A binder for this site on the TrkA family potassium uptake protein faced a mixed chemical problem. Leucines from a helix and neighbouring strands formed a greasy surface, arginines stood along its borders, and a strand offered backbone groups for hydrogen bonding. Covering the nonpolar part had to be reconciled with accommodating the polar parts.

The target sequence was: MSQSLYILVVGCGRLGAALANRLSQLGHSVVVVDINEAAFRALSSDFGGFQQVGDAAELSVLRQADIHRADALLAVTGEDTLNLMVAQVARMVFQVSYRYRLADSLWIFVAR

The starting binder, a nanobody, was: EVQLVESGGGLVQAGGSLRLSCVASGITVADEALAWYRQPPGNERDWVATIVEDLIKYADSVKGRFTVSRDNAKNTLYLQMNSLEPEDTATYYCWDLFTMIWGQGTLVTVSS

Structure prediction before any mutation:
């Protein structure tokens, strides 16, 4: 990928923060969503993206994060049911997307 | 150009061990989010394991038998497979999240 993408990371635990930090370092526009504001402490001091406090089970939270304009979405929370719900929303929004599994309930959706 | 090249597959008796290698070029494995997948004959690709920084996750079917590691000096990802079973028979692939690149695969056949 040679250009800046808009990437939504849902979940800011250890894995979500590691992915968000690296995507920001690569020059992408990153929005990280977590219900717990304290989770954002895992982001590096040079993280250049945005942090959004909210419950990703609420569709309004995903809309506020501009999910319909995202080039990719990572459903990487610590809650399997939430990851499944977010994954279903991402499938509807992207329609024609690539899906990659990072664990039993952890998913990456890529537009295009 | 980013490339991932798997090697180390072959024929092994049940209960045996193999170590697979994935040599990377164009990326630094220490900085990537990498995964092993496998495709059993006649089936879809299944997720096996993921490594991001020091976080490692395994599919339930391989926990305790498979181990992922890196050699940063050789820019190589490894999959150590112990206590192999006929159900582990598959073509094994490495995959990089940030580039979306797959390797060509290496065939592992476990005979009973």
């Amino acid at each position: 990928m040679s250009q800046s993408l808009y990437i939504l990371v849902v979940g800011c635990g250890r894995l979500g923060a590691a992915l968000a930090n690296r995507l920001s370092q690569l020059g992408h526009s990153v929005v990280v969503v977590d219900i717990n504001e304290a989770a954002f402490r895992a982001l590096s001091s040079d993280f250049g993206g945005f942090q959004q406090v909210g419950d990703a089970a609420e569709l309004s939270v995903l809309r506020q994060a501009d999910i319909h304009r995202a080039d990719a979405l990572l459903a990487v929370t610590g809650e399997d049911t939430l990851n499944l719900m977010v994954a279903q929303v991402a499938r509807m929004v992207f329609q024609v997307s690539y899906r990659y599994r990072l664990a039993d309930s952890l998913w990456i959706f890529v537009a295009r | 150009e980013v490339q991932l090249v798997e090697s180390g597959g072959g024929l092994v008796q049940a209960g045996g061990s193999l170590r697979l290698s994935c040599v990377a070029s164009g990326i630094t494995v220490a900085d990537e989010a990498l995964a092993w997948y496998r495709q059993p004959p006649g089936n879809e690709r299944d997720w096996v394991a993921t490594i991001v920084e020091d976080l490692i996750k395994y599919a339930d079917s391989v926990k305790g038998r498979f181990t992922v590691s890196r050699d940063n000096a050789k820019n190589t990802l490894y999959l150590q497979m112990n206590s192999l079973e006929p159900e582990d028979t598959a073509t094994y692939y490495c995959w990089d999240l940030f580039t979306m690149i797959w390797g060509q695969g290496t065939l592992v056949t476990v005979s009973s």

All structures and outcomes here were computed predictions, untested by experiment. Residues are numbered sequentially along each chain, not by an antibody scheme. Each step mutated the incumbent, the best design so far, and was compared with it.

At the outset, the binder's CDR2 lay against target R14 and L15, and its CDR3 spanned the helix and strands. Framework residues Y37 and W47 hydrogen-bonded to the backbone of target R101 and L102, respectively.

Introducing D31->L + T99->Y raised the predicted affinity, and this design became the incumbent. In CDR1, D31 had made a backbone hydrogen bond to target R22, whereas leucine rested against that arginine, whose long stem offers nonpolar surface. In CDR3, T99 had lacked a steady contact, and tyrosine just grazed target L26. Either mutation could have supplied the gain.

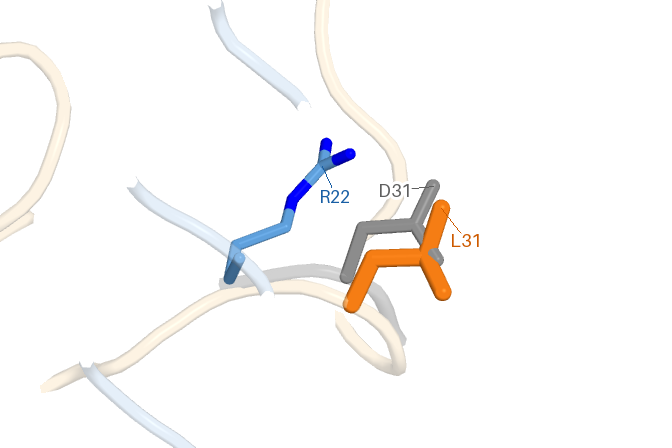
D31->L beside target R22, with the old side chain gray, the new one orange and target residues blue. The close-ups each come from a single predicted structure, whose polar contacts are dashed; only those that persist from model to model count as bonds in the text.

E32->D + V52->A was evaluated next, and the predicted effect was strongly unfavorable. E32 in CDR1 had formed a salt bridge with target R22, and V52 in CDR2 had touched target L15 and L19. The variant could not be placed reliably on the target. Both side chains became shorter, so lost reach was a plausible cause at either position.

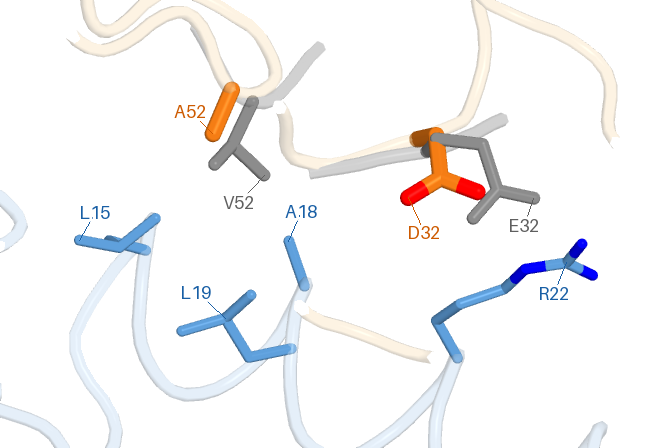
V52->A and E32->D with target L15, A18, L19 and R22.

With L31->S, the computed verdict was impairment. Serine made a backbone hydrogen bond to target R22, as the original aspartate had, but gave up leucine's packing. This suggested that nonpolar contact with the arginine was worth more than that bond alone.

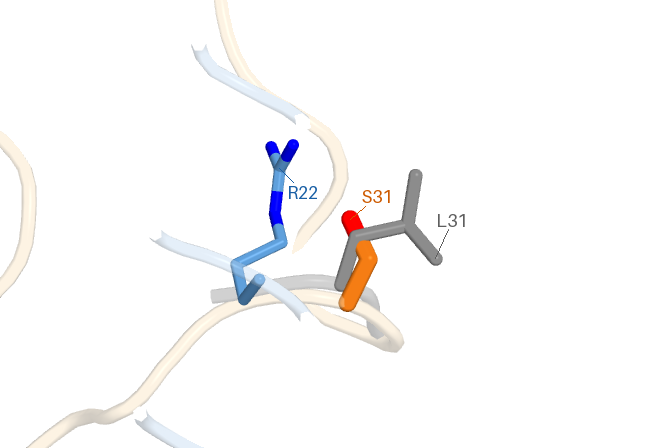
L31->S beside target R22.

Introducing F98->K sharply lowered the predicted affinity. The CDR3 phenylalanine had lain across target L19, R22, L23 and L26, and with lysine no dependable binding arrangement emerged. A positive charge among leucines and next to an arginine was probably a poor substitute for a broad nonpolar ring.

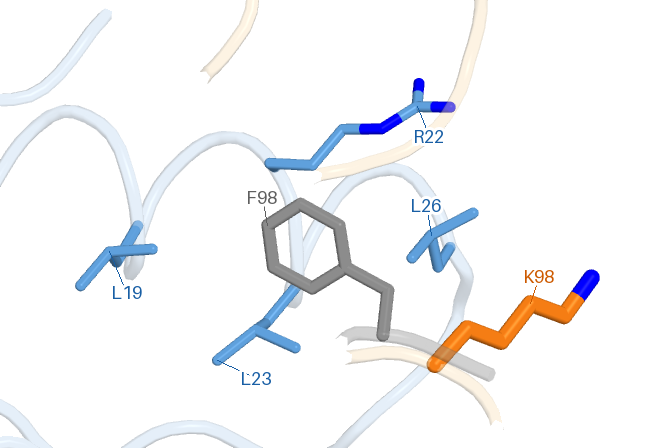
F98->K with target L19, R22, L23 and L26.

For D54->G + K57->N, both in CDR2, the computed call was unfavorable. Glycine gave up the salt bridge from D54 to target R14, while asparagine touched target A103 just as lysine had. Binder L31 also lost its packing against target R22. The missing charge pair was a likely cost, though it was not tested separately.

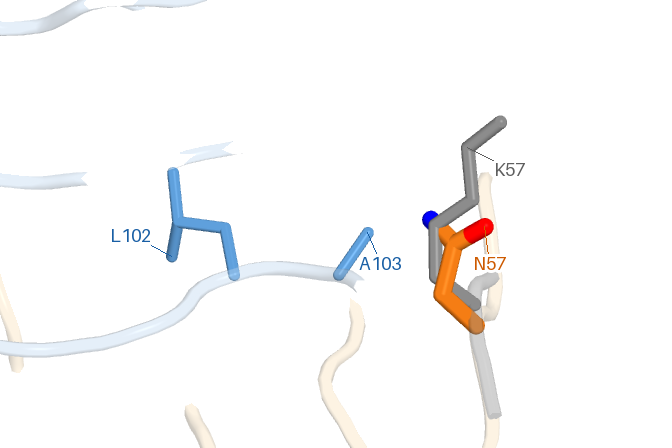
K57->N near target L102 and A103.

When F98->I was introduced, the predicted verdict was impairment. Isoleucine kept target R22, L23 and L26 but missed L19. Elsewhere, binder L31, T50 and M100 lost packing, while W47 and Y99 gained contacts. Being nonpolar was apparently not enough here, and the ring's size and shape seemed to matter.

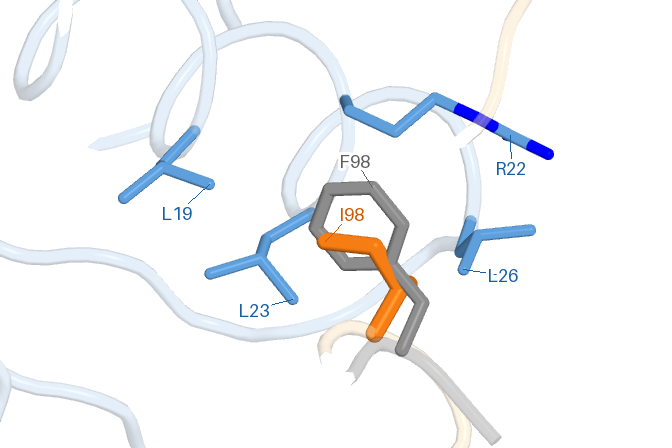
F98->I with target L19, R22, L23 and L26.

Introducing T50->S + L55->V into CDR2 left the predicted affinity about the same, so the incumbent stayed. Serine preserved threonine's packing and hydrogen bond to the backbone of target L102. Valine retained target R14 but no longer reached L15, and binder D46 gained a salt bridge with target R101. Gains and losses may have cancelled.

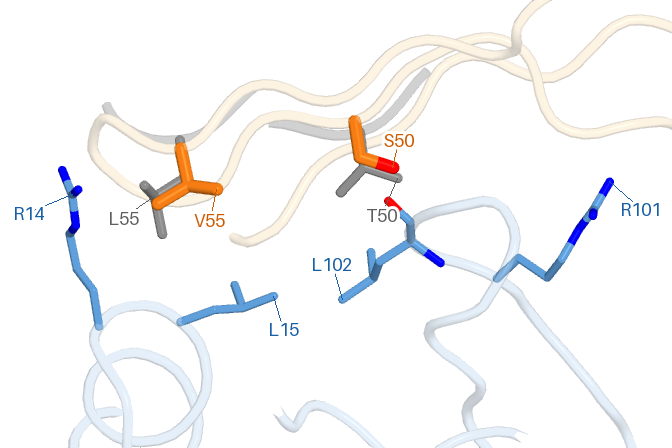
T50->S and L55->V with target R14, L15, R101 and L102.

Y58->V + W95->I drew a strongly unfavorable prediction. Y58 in CDR2 had no steady target contact, but W95 in CDR3 had covered target Y100 and I108. The variant's position on the target was uncertain. Losing the large indole could explain this, although Y58 might also have supported the binder's own structure.

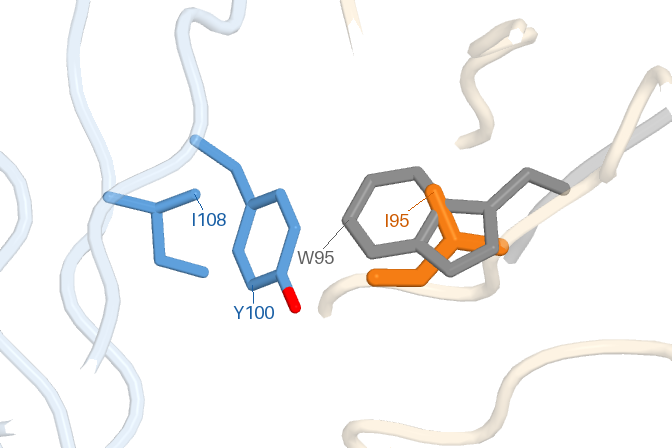
W95->I with target Y100 and I108.

With L55->S + F98->L, the modelled verdict was impairment. Serine abandoned target R14 and L15, and leucine kept R22 and L23 while losing L19 and L26. Other contacts shifted much as they had with isoleucine at 98. Both mutations removed nonpolar surface from the target helix, and either could have been responsible.

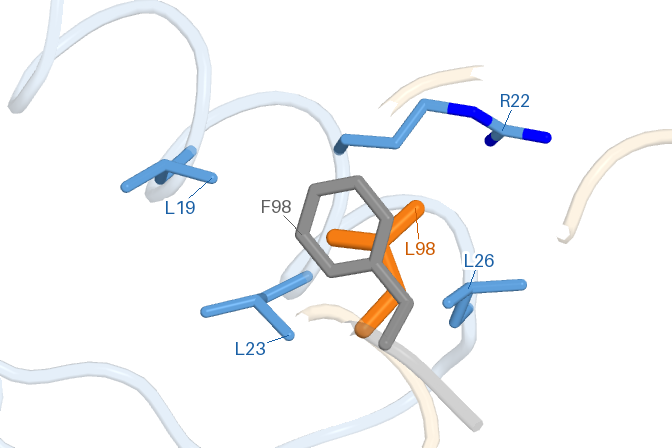
F98->L with target L19, R22, L23 and L26.

Introducing E53->D + L55->Q lowered the expected affinity. Aspartate only brushed target A18, like the glutamate before it. Glutamine maintained contact with target R14 and L15 and added a hydrogen bond to the R14 backbone, while binder L31 lost its packing against target R22. The new bond did not make for a better design, perhaps because burying an amide beside a leucine has a cost.

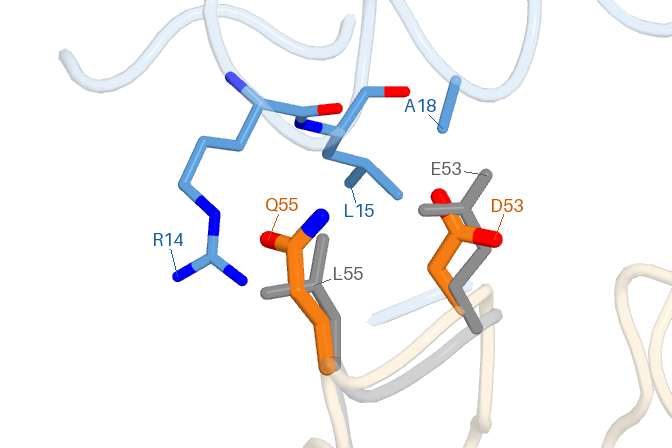
L55->Q and E53->D with target R14, L15 and A18.

K57->Y was evaluated, and the computed call was strongly favorable, making it the new incumbent. Lysine had touched only target A103, whereas tyrosine also reached L15 and L106, and binder W47 recovered its hydrogen bond to the backbone of target L102. The ring probably filled a nonpolar space between helix and strand that lysine, or the earlier asparagine, covered poorly.

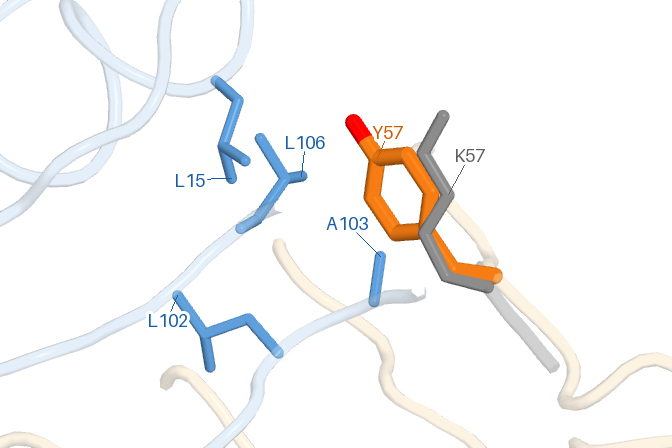
K57->Y with target L15, L102, A103 and L106.

When W95->D + L97->I was introduced into CDR3, the predicted verdict was severe impairment. Aspartate hydrogen-bonded to target Y100 but surrendered tryptophan's packing against Y100 and I108. Isoleucine kept target L102 and I108 and added Y100, while binder Y57 lost target L106. Placing a small charged group on a nonpolar strand surface was a likely contributor.

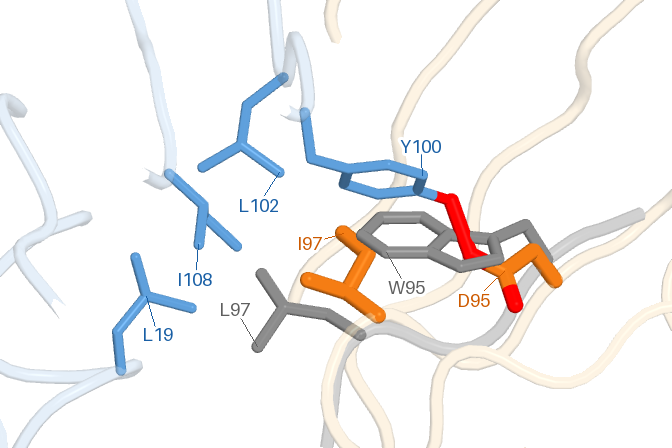
L97->I and W95->D with target L19, Y100, L102 and I108.

Introducing V29->I + T50->S raised the predicted affinity, and both mutations passed into the incumbent. Neither valine nor isoleucine at CDR1 position 29 made steady target contact, and serine engaged target L102 as threonine had. Binder W47 gained contact with target D104, while V52 lost target L19. These small shifts did not clearly explain the gain.

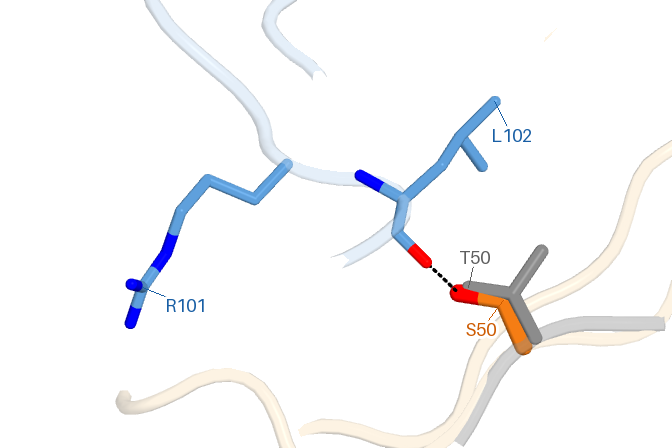
T50->S with target R101 and L102.

For F98->L + Y99->E, the modelled call was strongly unfavorable. Leucine again fell short of target L19, though it held R22, L23 and L26. Glutamate lost the light touch that tyrosine had made with target R22 and L26. The result fitted a preference for phenylalanine at 98, but the added charge could have shared the blame.

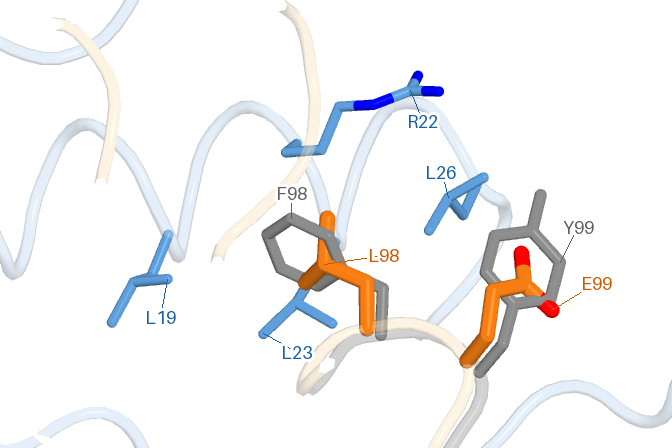
F98->L and Y99->E with target L19, R22, L23 and L26.

With S50->H + V52->L, the computed verdict was severe impairment. Serine had bonded to the backbone of target L102 and valine had sat against target L15, but the variant yielded no trustworthy complex. Both replacements were larger, so crowding where CDR2 met the target was a reasonable guess.

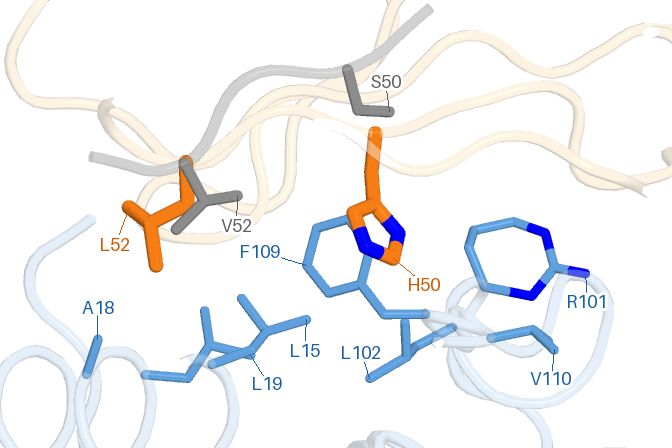
S50->H and V52->L with target L15, A18, L19, R101, L102, F109 and V110.

Introducing L31->P + V52->S greatly lowered the predicted affinity. L31 had both packed against target R22 and made a backbone hydrogen bond to it, and V52 had contacted target L15. Again the binding arrangement was unresolved. Proline may have distorted CDR1, or serine may have been too small and polar beside the target leucine.

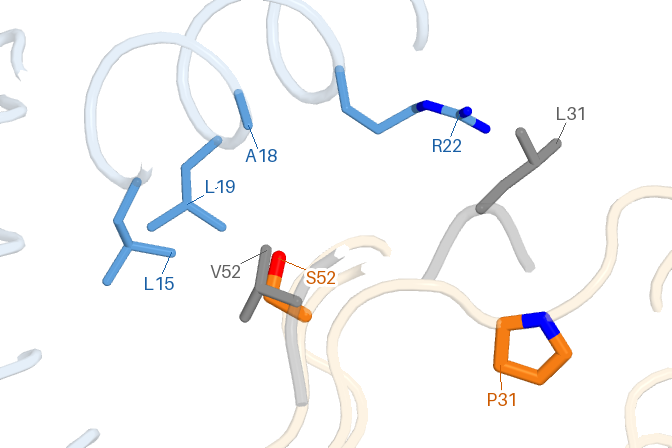
V52->S and L31->P with target L15, A18, L19 and R22.

L97->I was evaluated alone, and the predicted effect was unfavorable. Both isomers touched target L102 and I108, so the contacts did not explain the difference. Isoleucine branches closer to the backbone, which may have suited this spot less well.

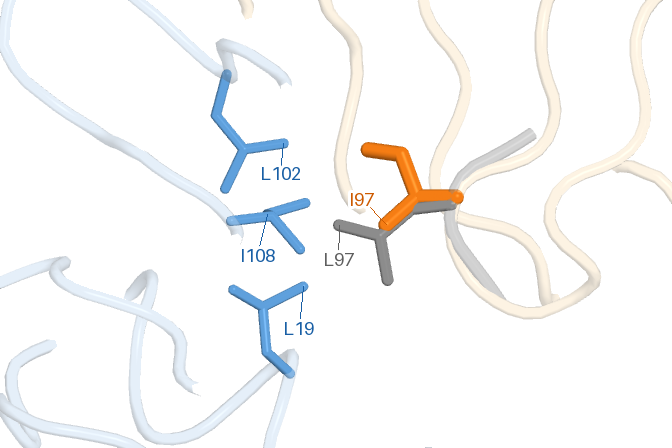
L97->I with target L19, L102 and I108.

When S50->T restored the original residue, the computed verdict was impairment. Both residues packed against target L102 and bonded to its backbone, leaving no visible cause, though the extra methyl may have been a tight fit. This reversal isolated a preference for serine in this background, suggesting that it had contributed to the gain from V29->I + T50->S.

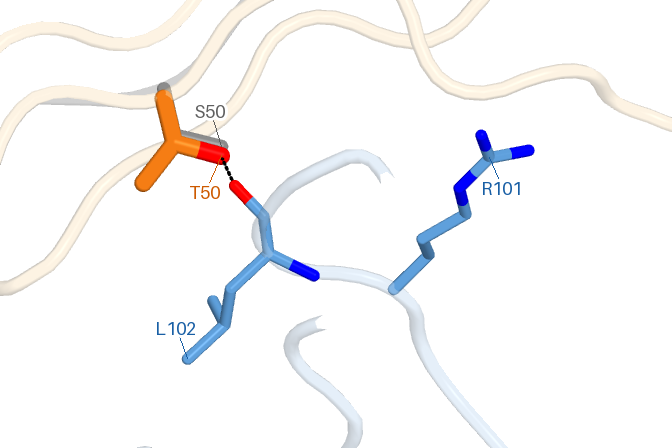
S50->T with target R101 and L102.

The best design overall carried V29->I + D31->L + T50->S + K57->Y + T99->Y. It was predicted to bind far better than the starting nanobody, and its interface was modelled with confidence.

Its sequence was: EVQLVESGGGLVQAGGSLRLSCVASGITIALEALAWYRQPPGNERDWVASIVEDLIYYADSVKGRFTVSRDNAKNTLYLQMNSLEPEDTATYYCWDLFYMIWGQGTLVTVSS

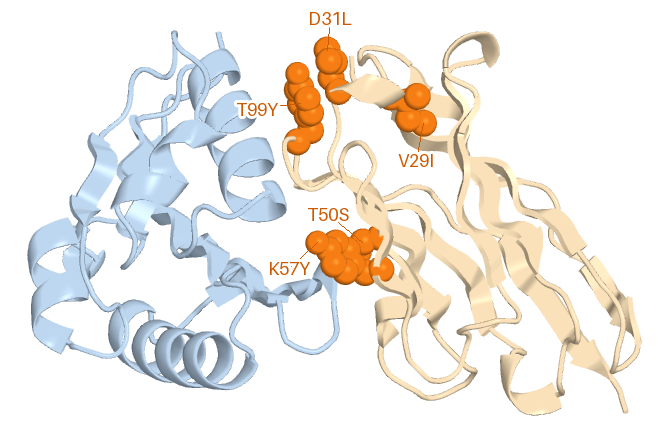
The final complex, with the target pale blue, the binder pale orange and side chains that differ from the start as orange spheres.

For this target, the predictions favored broad, well-fitted nonpolar coverage. The clearest cases were binder F98 across target L19, R22, L23 and L26, and binder Y57 joining target L15 to A103 and L106. Leucine was preferred to isoleucine at binder position 97 and to serine at 31. Binder W95 over target Y100 and I108, and V52 and L55 against target L15, also seemed worth keeping, although they were only changed alongside other residues.

Among polar contacts, the predictions favored a small hydroxyl at binder position 50 for the backbone of target L102. The best design also retained salt bridges from binder E32 to target R22 and from D54 to R14. Binder Y37, W47, M100 and W102 lined the target strand but were never varied, nor was D60, which remained near the like charge of target D104.

The predictions argued against putting charges or smaller side chains in place of the aromatics at binder positions 95 and 98, enlarging 50 and 52 together, and trading nonpolar packing for a lone hydrogen bond.